The starting design is a 65-residue minibinder that lays its first strand along a strand of the target, the plasmid transfer protein TraF from Escherichia coli. Every structure and outcome here comes from computation, and nothing is measured.

Target sequence: ARVNTTKSIPVGLYWTSSAPVEKGAYVLFCPPQLGVFDDAKERGYIGAGFCQGGYGYMMKRVLAAKDDAVAVADDGVRVNGELLPLSAPIKADKAGRPLPRYQSNSYTLGNSEVLLMSDVSATSFDGRYFGPINRSQIKTVIRPVITW

Starting design: GFIILILEIKDKKIVKKTLKIVEKFVDFLRKDLNLKVKVEVQYIDNILTIILNIKDPDDPDDDDN

Co-folded model of the target and the binder:
Amino acid sequence: ARVNTTKSIPVGLYWTSSAPVEKGAYVLFCPPQLGVFDDAKERGYIGAGFCQGGYGYMMKRVLAAKDDAVAVADDGVRVNGELLPLSAPIKADKAGRPLPRYQSNSYTLGNSEVLLMSDVSATSFDGRYFGPINRSQIKTVIRPVITW
Amino acid sequence: GFIILILEIKDKKIVKKTLKIVEKFVDFLRKDLNLKVKVEVQYIDNILTIILNIKDPDDPDDDDN
């Protein structure tokens, strides 16, 4: 059975960049140690690995950061009032297990907050389900070398 | 630094062959270039993700968490 995929950024080759963490950047990060990520690991949405809590790394794009207004609703995620494409959360995975229902009225992200999402996958396990996270979870900015 | 390879592979036999090639490359980095390499492999929903964390053993800024 299909579960929510980690096909959150294009297939290809990426490597570490010294570029700053800004809107539009691709990042490698460790999920914060929260129950939603324990559930995600158990369900196979994220892997096992070297992050604290035994989580594997995740990779997403920064779609909102400091001073961006973010709202998350059933019809999708809005950044500065604009609905992001492919951003509507799904209520359950293919196995019928309920996905987290994060909802938020519009609020402005603080200095340490980032919203990490896919802009290429409607089925990405990302900030549409768990909201913004602390940028301290980011290990590095990554840069696409070649994608297809 | 990190090198990350993301591939869509449906056939588990090809996944195993790909991982053998990666293993040889990691052996080269460790043995011939004297680099410290941690390897994370994820295979979820036909997406194979290979994450190499490559560190110079002489760099004091490298930190194993």

The binder's Phe2, Ile4 and Ile6 make backbone hydrogen bonds with the target's Thr16, Tyr14 and Gly12, respectively. Their side chains cover a largely hydrophobic target surface that includes Val11, Leu28, Tyr57, Met59 and Ile142. From the binder's second strand, Lys38 and Glu40 rest against target Phe50, while Glu40 and Gln42 hydrogen-bond to the backbone of target Tyr57. Binder Ile51, on the third strand, also meets that tyrosine.

Step 1. Changing lysine 38 to leucine and glutamine 42 to tyrosine is predicted to be neutral for binding. Leu38 lies against target Phe50 as the lysine does, suggesting that this contact needs a stretch of hydrocarbon more than a charge. Tyr42 keeps the hydrogen bond to target Tyr57 and reaches the target's Thr6 and Gly47. Losses elsewhere, such as binder Ile4 parting from target Leu28, may offset the gains. The starting sequence remains the working design.

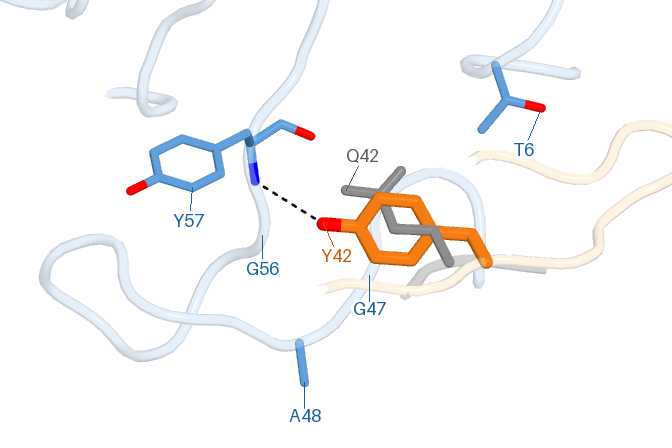
Glutamine 42 to tyrosine, with the old side chain in gray, the new one in orange, and target Thr6, Gly47, Ala48, Gly56 and Tyr57 in blue. The close-ups each come from a single predicted structure, whose polar contacts are dashed; the text follows the consensus of the predictions, so the two can differ.

Step 2. If phenylalanine 2 to methionine and asparagine 46 to glycine go ahead, the unchanged working design is expected to be the better binder by far. Met2 keeps the hydrogen bonds to target Thr16, but gives up the ring's contacts with target Leu28, Tyr57 and Thr140, settling against Thr16 and Lys139 instead. A flexible chain may be a poor substitute for a broad aromatic face here. Binder position 46 has no lasting target contact in either form, though glycine could loosen its loop. Neither change is kept.

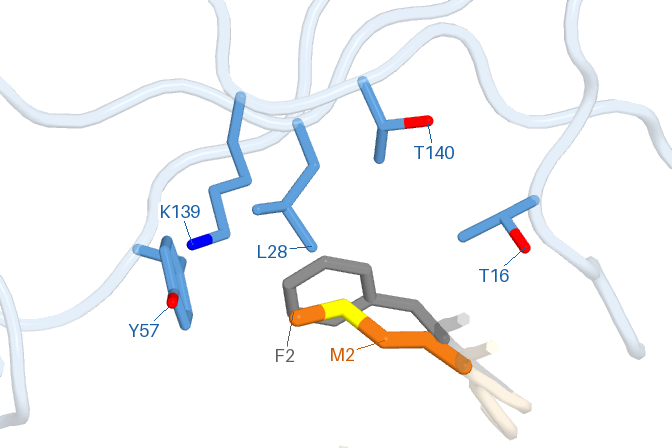
Phenylalanine 2 to methionine, with target Thr16, Leu28, Tyr57, Lys139 and Thr140.

Step 3. Note on leucine 7 to valine with glutamate 40 to isoleucine: the pair greatly weakens predicted affinity. In the working design, Leu7 touches target Trp148, and Glu40 lies along target Phe50, Gly56 and Tyr57, hydrogen-bonding to the backbone of the last. The variant cannot be placed reliably on the target, so its contacts are unknown. Valine has less reach than leucine, and an isoleucine side chain cannot form hydrogen bonds, so either could be responsible. Both are dropped.

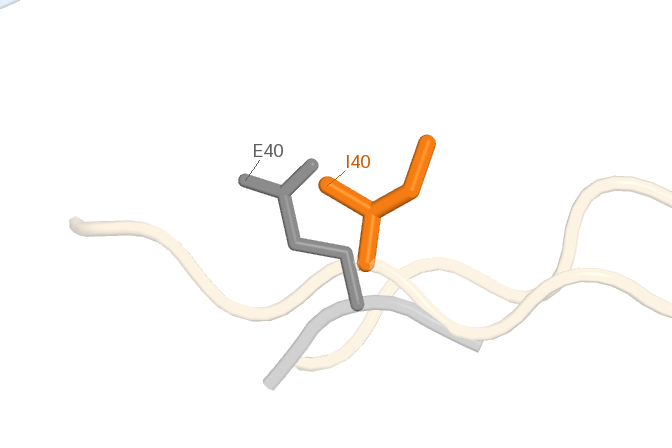
Glutamate 40 to isoleucine, with the old binder laid onto the new pose and no target residue near enough to draw.

Step 4. The variant with isoleucine 4 to methionine, lysine 38 to valine and glutamate 40 to histidine is predicted to bind far less strongly. It has no dependable binding arrangement to inspect. The changes put two areas at risk together: the target's Leu28, Met59 and Ile142 beneath binder Ile4, and the target's Phe50 and Tyr57 beside the binder's second strand. Both variants lacking Glu40 fare badly, which hints at its importance without isolating it. The working design stands.

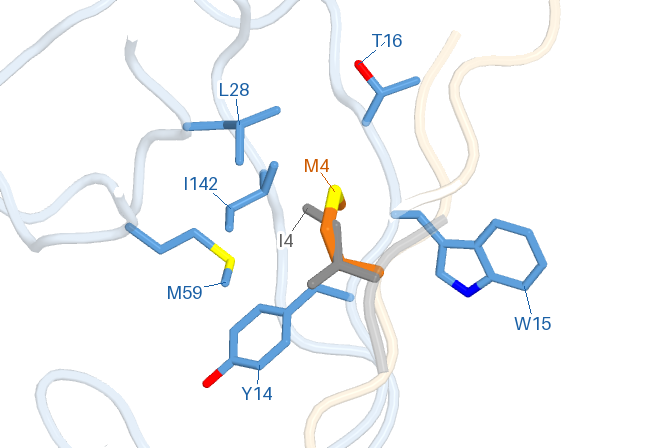
Isoleucine 4 to methionine, with target Tyr14, Trp15, Thr16, Leu28, Met59 and Ile142.

Step 5. Introduced into the working design, isoleucine 3 to leucine and lysine 38 to leucine produce about no net change in modelled binding. Ile3 only grazes the target, whereas Leu3 sits against its Leu13 and Trp15. Leu38 again holds on to target Phe50. However, binder Phe2 loses a hydrogen bond to target Thr16, and binder Glu8 loses its salt bridge to target Lys7, which may cancel the extra packing. Neither change carries forward.

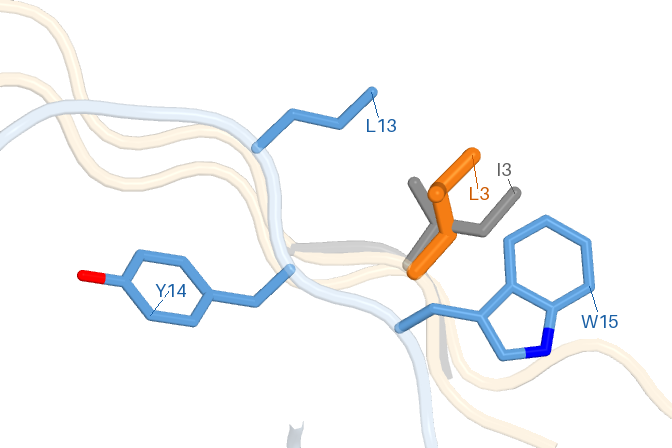
Isoleucine 3 to leucine, with target Leu13, Tyr14 and Trp15.

Step 6. Asparagine 53 to aspartate is worth a look, because it slightly improves predicted binding. This third-strand residue gains a negative charge with little change in shape, and only brushes target Tyr57 before and after. Binder Ile44 picks up target Thr6, while binder Glu40 stops packing against target Tyr57. These shifts do not clearly explain the small gain. Asp53 enters the working design.

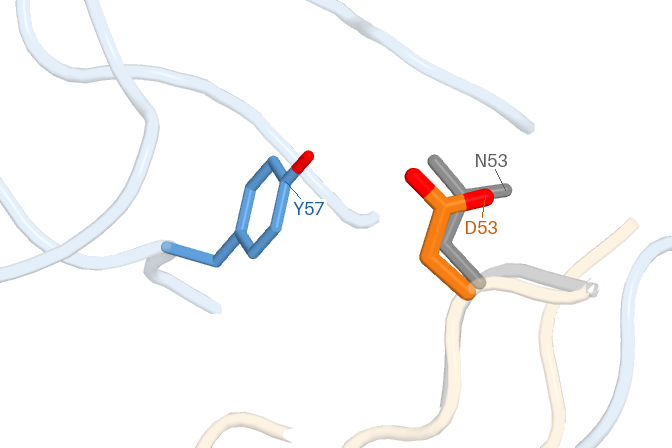
Asparagine 53 to aspartate, with target Tyr57.

Step 7. Changing phenylalanine 2 to histidine and threonine 49 to methionine is predicted to hurt binding severely. The variant's placement is too uncertain to give contacts. Histidine is aromatic, but smaller and more polar than phenylalanine, and may suit the surface around target Leu28 and Tyr57 less well. Binder Thr49 only skims target Met59, and a longer side chain could crowd that spot. Both changes are set aside.

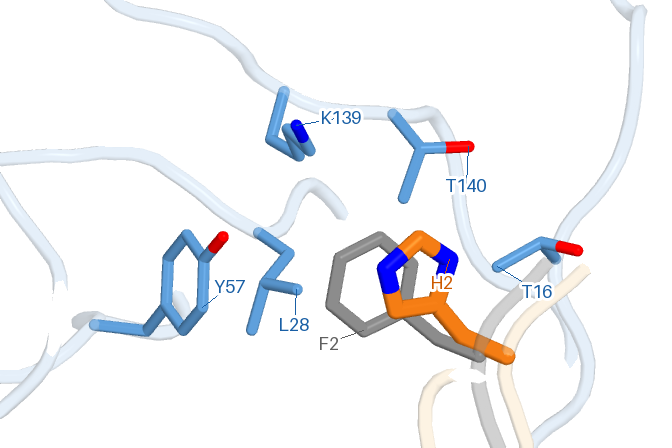
Phenylalanine 2 to histidine, with target Thr16, Leu28, Tyr57, Lys139 and Thr140.

Step 8. If glycine 1 to methionine, glutamate 8 to proline and leucine 33 to glycine go ahead, the working design is expected to be outperformed as a binder. Gly1 hardly meets target Thr16, whereas Met1 supplies a hydrophobic side chain that lies on target Trp15. Further along the strand, Pro8 makes fuller contact with target Val11 than Glu8 does. Position 33, in the binder's helix, stays out of steady contact. The added nonpolar packing is a plausible cause, but this step cannot divide the credit. All three changes are kept.

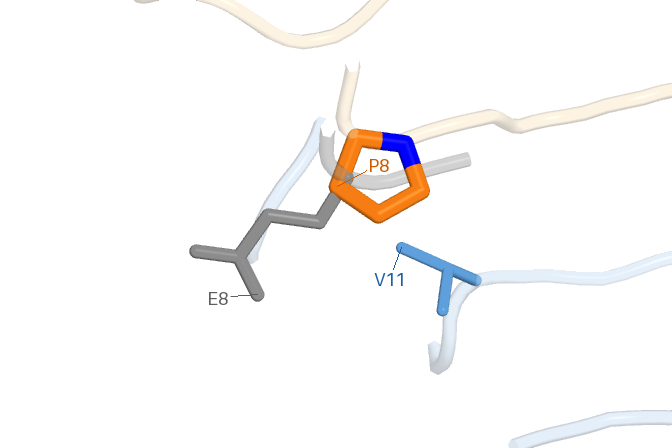
Glutamate 8 to proline, with target Val11.

Step 9. Note on glycine 33 to lysine with aspartate 59 to glutamate: the pair slightly improves computed affinity. Neither the helix position nor the loop position engages the target steadily, before or after, and binder Glu40 loses the packing against target Tyr57 that it regains in step 8. The contacts therefore offer no explanation, although lysine generally suits a helix better than glycine does. Both changes join the working design.

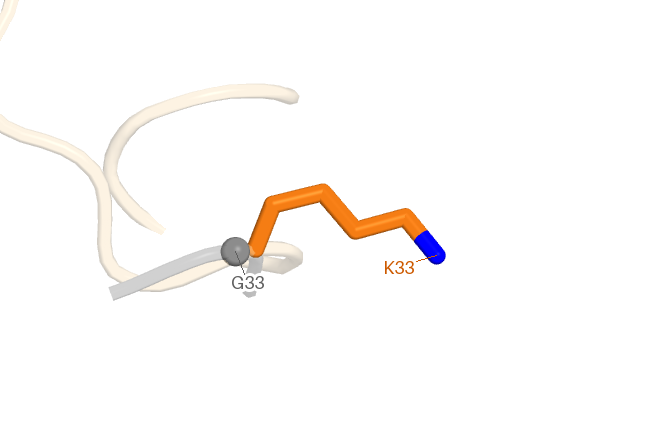
Glycine 33 to lysine, with no target residue near enough to draw.

Step 10. The variant with phenylalanine 2 to tyrosine and proline 8 to phenylalanine is predicted to bind less strongly. Tyr2 preserves the hydrogen bonds to target Thr16 and the contacts with target Leu28 and Thr140, but trades Tyr57 for Lys139. Its hydroxyl may draw the ring toward more polar surroundings. Phe8, despite its size, makes only glancing contact with target Val11, where proline fits closely. Either change could account for the loss, and neither is kept.

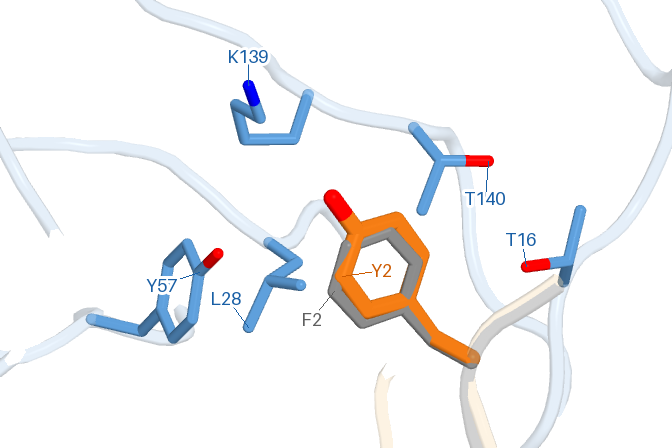
Phenylalanine 2 to tyrosine, with target Thr16, Leu28, Tyr57, Lys139 and Thr140.

Step 11. Introduced into the working design, proline 8 to glutamate and lysine 12 to leucine leave predicted binding about the same. Position 8 exchanges packing against target Val11 for a salt bridge with target Lys7, so both nonpolar and acidic side chains can find a partner here. Binder position 12, in the helix, has no regular contact either way. Elsewhere, binder Glu40 returns to packing against target Tyr57, while binder Asp62 loses a salt bridge to target Lys139. The trades appear to balance, and the working design is unchanged.

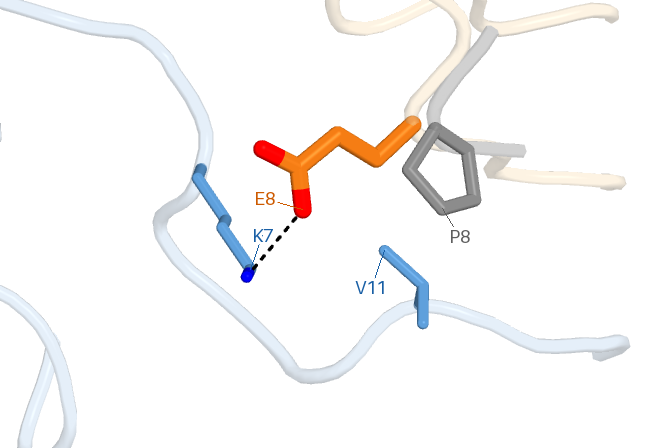
Proline 8 to glutamate, with target Lys7 and Val11.

Step 12. Lysine 33 to phenylalanine with aspartate 53 to proline is worth a look, because it impairs modelled binding. Position 33 remains off the interface, and Pro53, like the aspartate, scarcely reaches target Tyr57. Proline lacks a backbone amide hydrogen and may distort the binder's third strand. That would fit the losses at a distance, including binder Met1 from target Trp15 and binder Ile47 from target Thr6, though Phe33 may also contribute. Both are dropped.

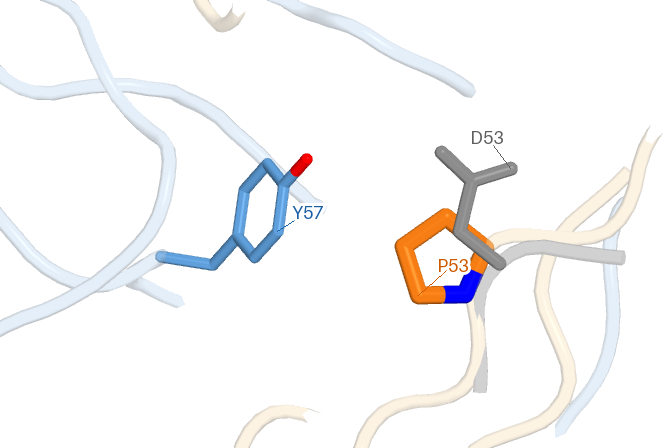
Aspartate 53 to proline, with target Tyr57.

Step 13. Changing valine 26 to alanine and isoleucine 51 to valine is predicted to help binding. Val51 retains the isoleucine's contact with target Tyr57 and adds Leu28. Meanwhile, binder Ile4 leaves target Leu28 and gains packing against target Tyr14. The smaller side chain, still branched and well suited to a strand, may let these hydrophobic surfaces settle together. Position 26 makes no steady target contact in either form, but an effect through the helix cannot be excluded. Both changes carry forward.

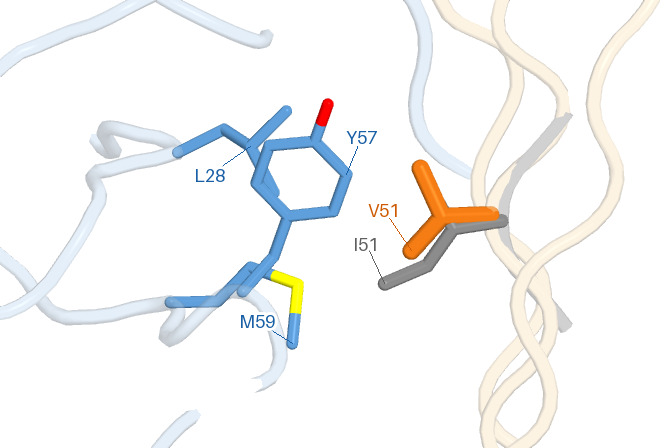
Isoleucine 51 to valine, with target Leu28, Tyr57 and Met59.

Step 14. If proline 8 to glutamate goes ahead alone, the working design is expected to be roughly matched as a binder. Glu8 gives up the proline's close contact with target Val11 and only grazes that residue and Lys7. The salt bridge to target Lys139 passes from binder Asp62 to Asp63. Proline thus seems dispensable in this background, which suggests that the gain in step 8 owes more to the other changes made there. The working design retains Pro8.

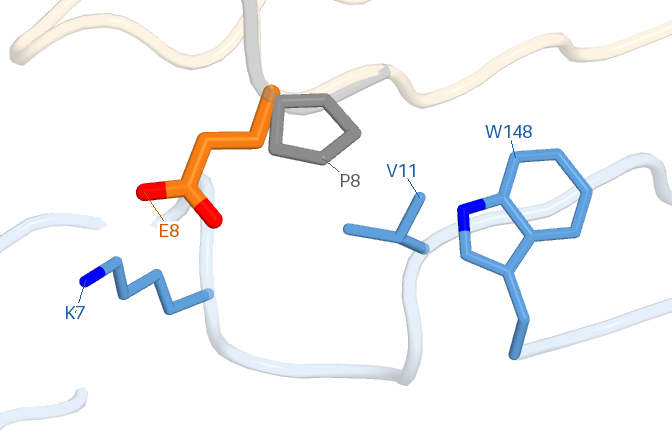
Proline 8 to glutamate, with target Lys7, Val11 and Trp148.

Step 15. Note on isoleucine 3 to leucine, isoleucine 4 to asparagine and asparagine 65 to serine: together they greatly weaken predicted affinity. Leu3 again settles on target Leu13 and Trp15, and the binder's last residue loses only a faint touch on target Gln52. Asn4 keeps the strand pairing and its contacts with target Tyr14 and Met59, even adding a hydrogen bond to the Tyr14 backbone, but it loses target Ile142. Since Leu3 is tolerated in step 5, the likeliest cause is a polar amide placed on a hydrophobic patch, at a cost the new bond does not repay. None of the three is kept.

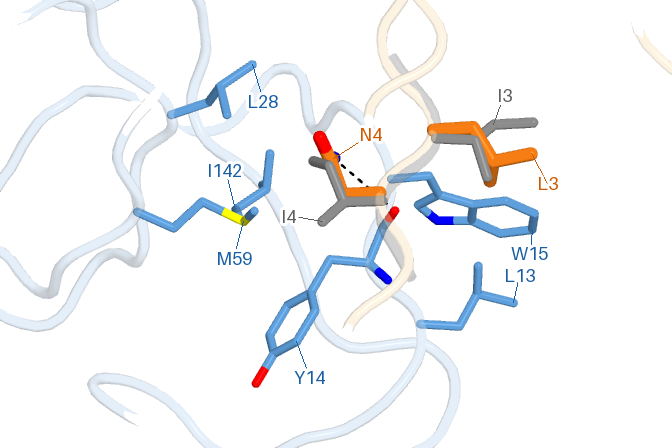
Isoleucine 4 to asparagine and isoleucine 3 to leucine, with target Leu13, Tyr14, Trp15, Leu28, Met59 and Ile142.

The best design overall is the working design from step 13, which differs from the start by Met1, Pro8, Ala26, Lys33, Val51, Asp53 and Glu59. It is predicted to bind far better than the starting design, and its interface is modelled with confidence.

Final design: MFIILILPIKDKKIVKKTLKIVEKFADFLRKDKNLKVKVEVQYIDNILTIVLDIKDPDEPDDDDN

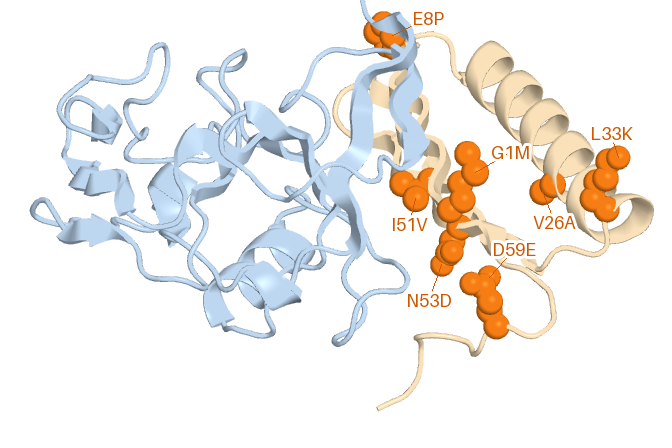
The whole final complex, with the target in pale blue, the binder in pale orange and the side chains that differ from the start as orange spheres.

Against this target, the predictions favor a binder strand that pairs with the backbone from target Gly12 to Thr16 and covers the neighboring surface with hydrophobic side chains. Binder position 2 does best with phenylalanine, whose nonpolar ring spans target Leu28, Tyr57 and Thr140. Position 4 does best with isoleucine, against target Tyr14, Met59 and Ile142. The binder's Met1, Leu5, Ile6 and Leu7 extend this cover to the target's Trp15, Leu13, Val11 and Trp148, respectively.

On the binder's other strands, the predictions favor keeping Glu40, which can both lie along target Phe50 and accept a hydrogen bond from the backbone of target Tyr57, together with a compact hydrophobic residue such as valine at position 51. There is more latitude at binder positions 3, 8, 38 and 42, where new contacts do not necessarily bring better predicted binding. The predictions argue against methionine or more polar residues at positions 2 and 4, against replacing Glu40, and against proline at position 53, although each of these cautions rests on variants carrying more than one change.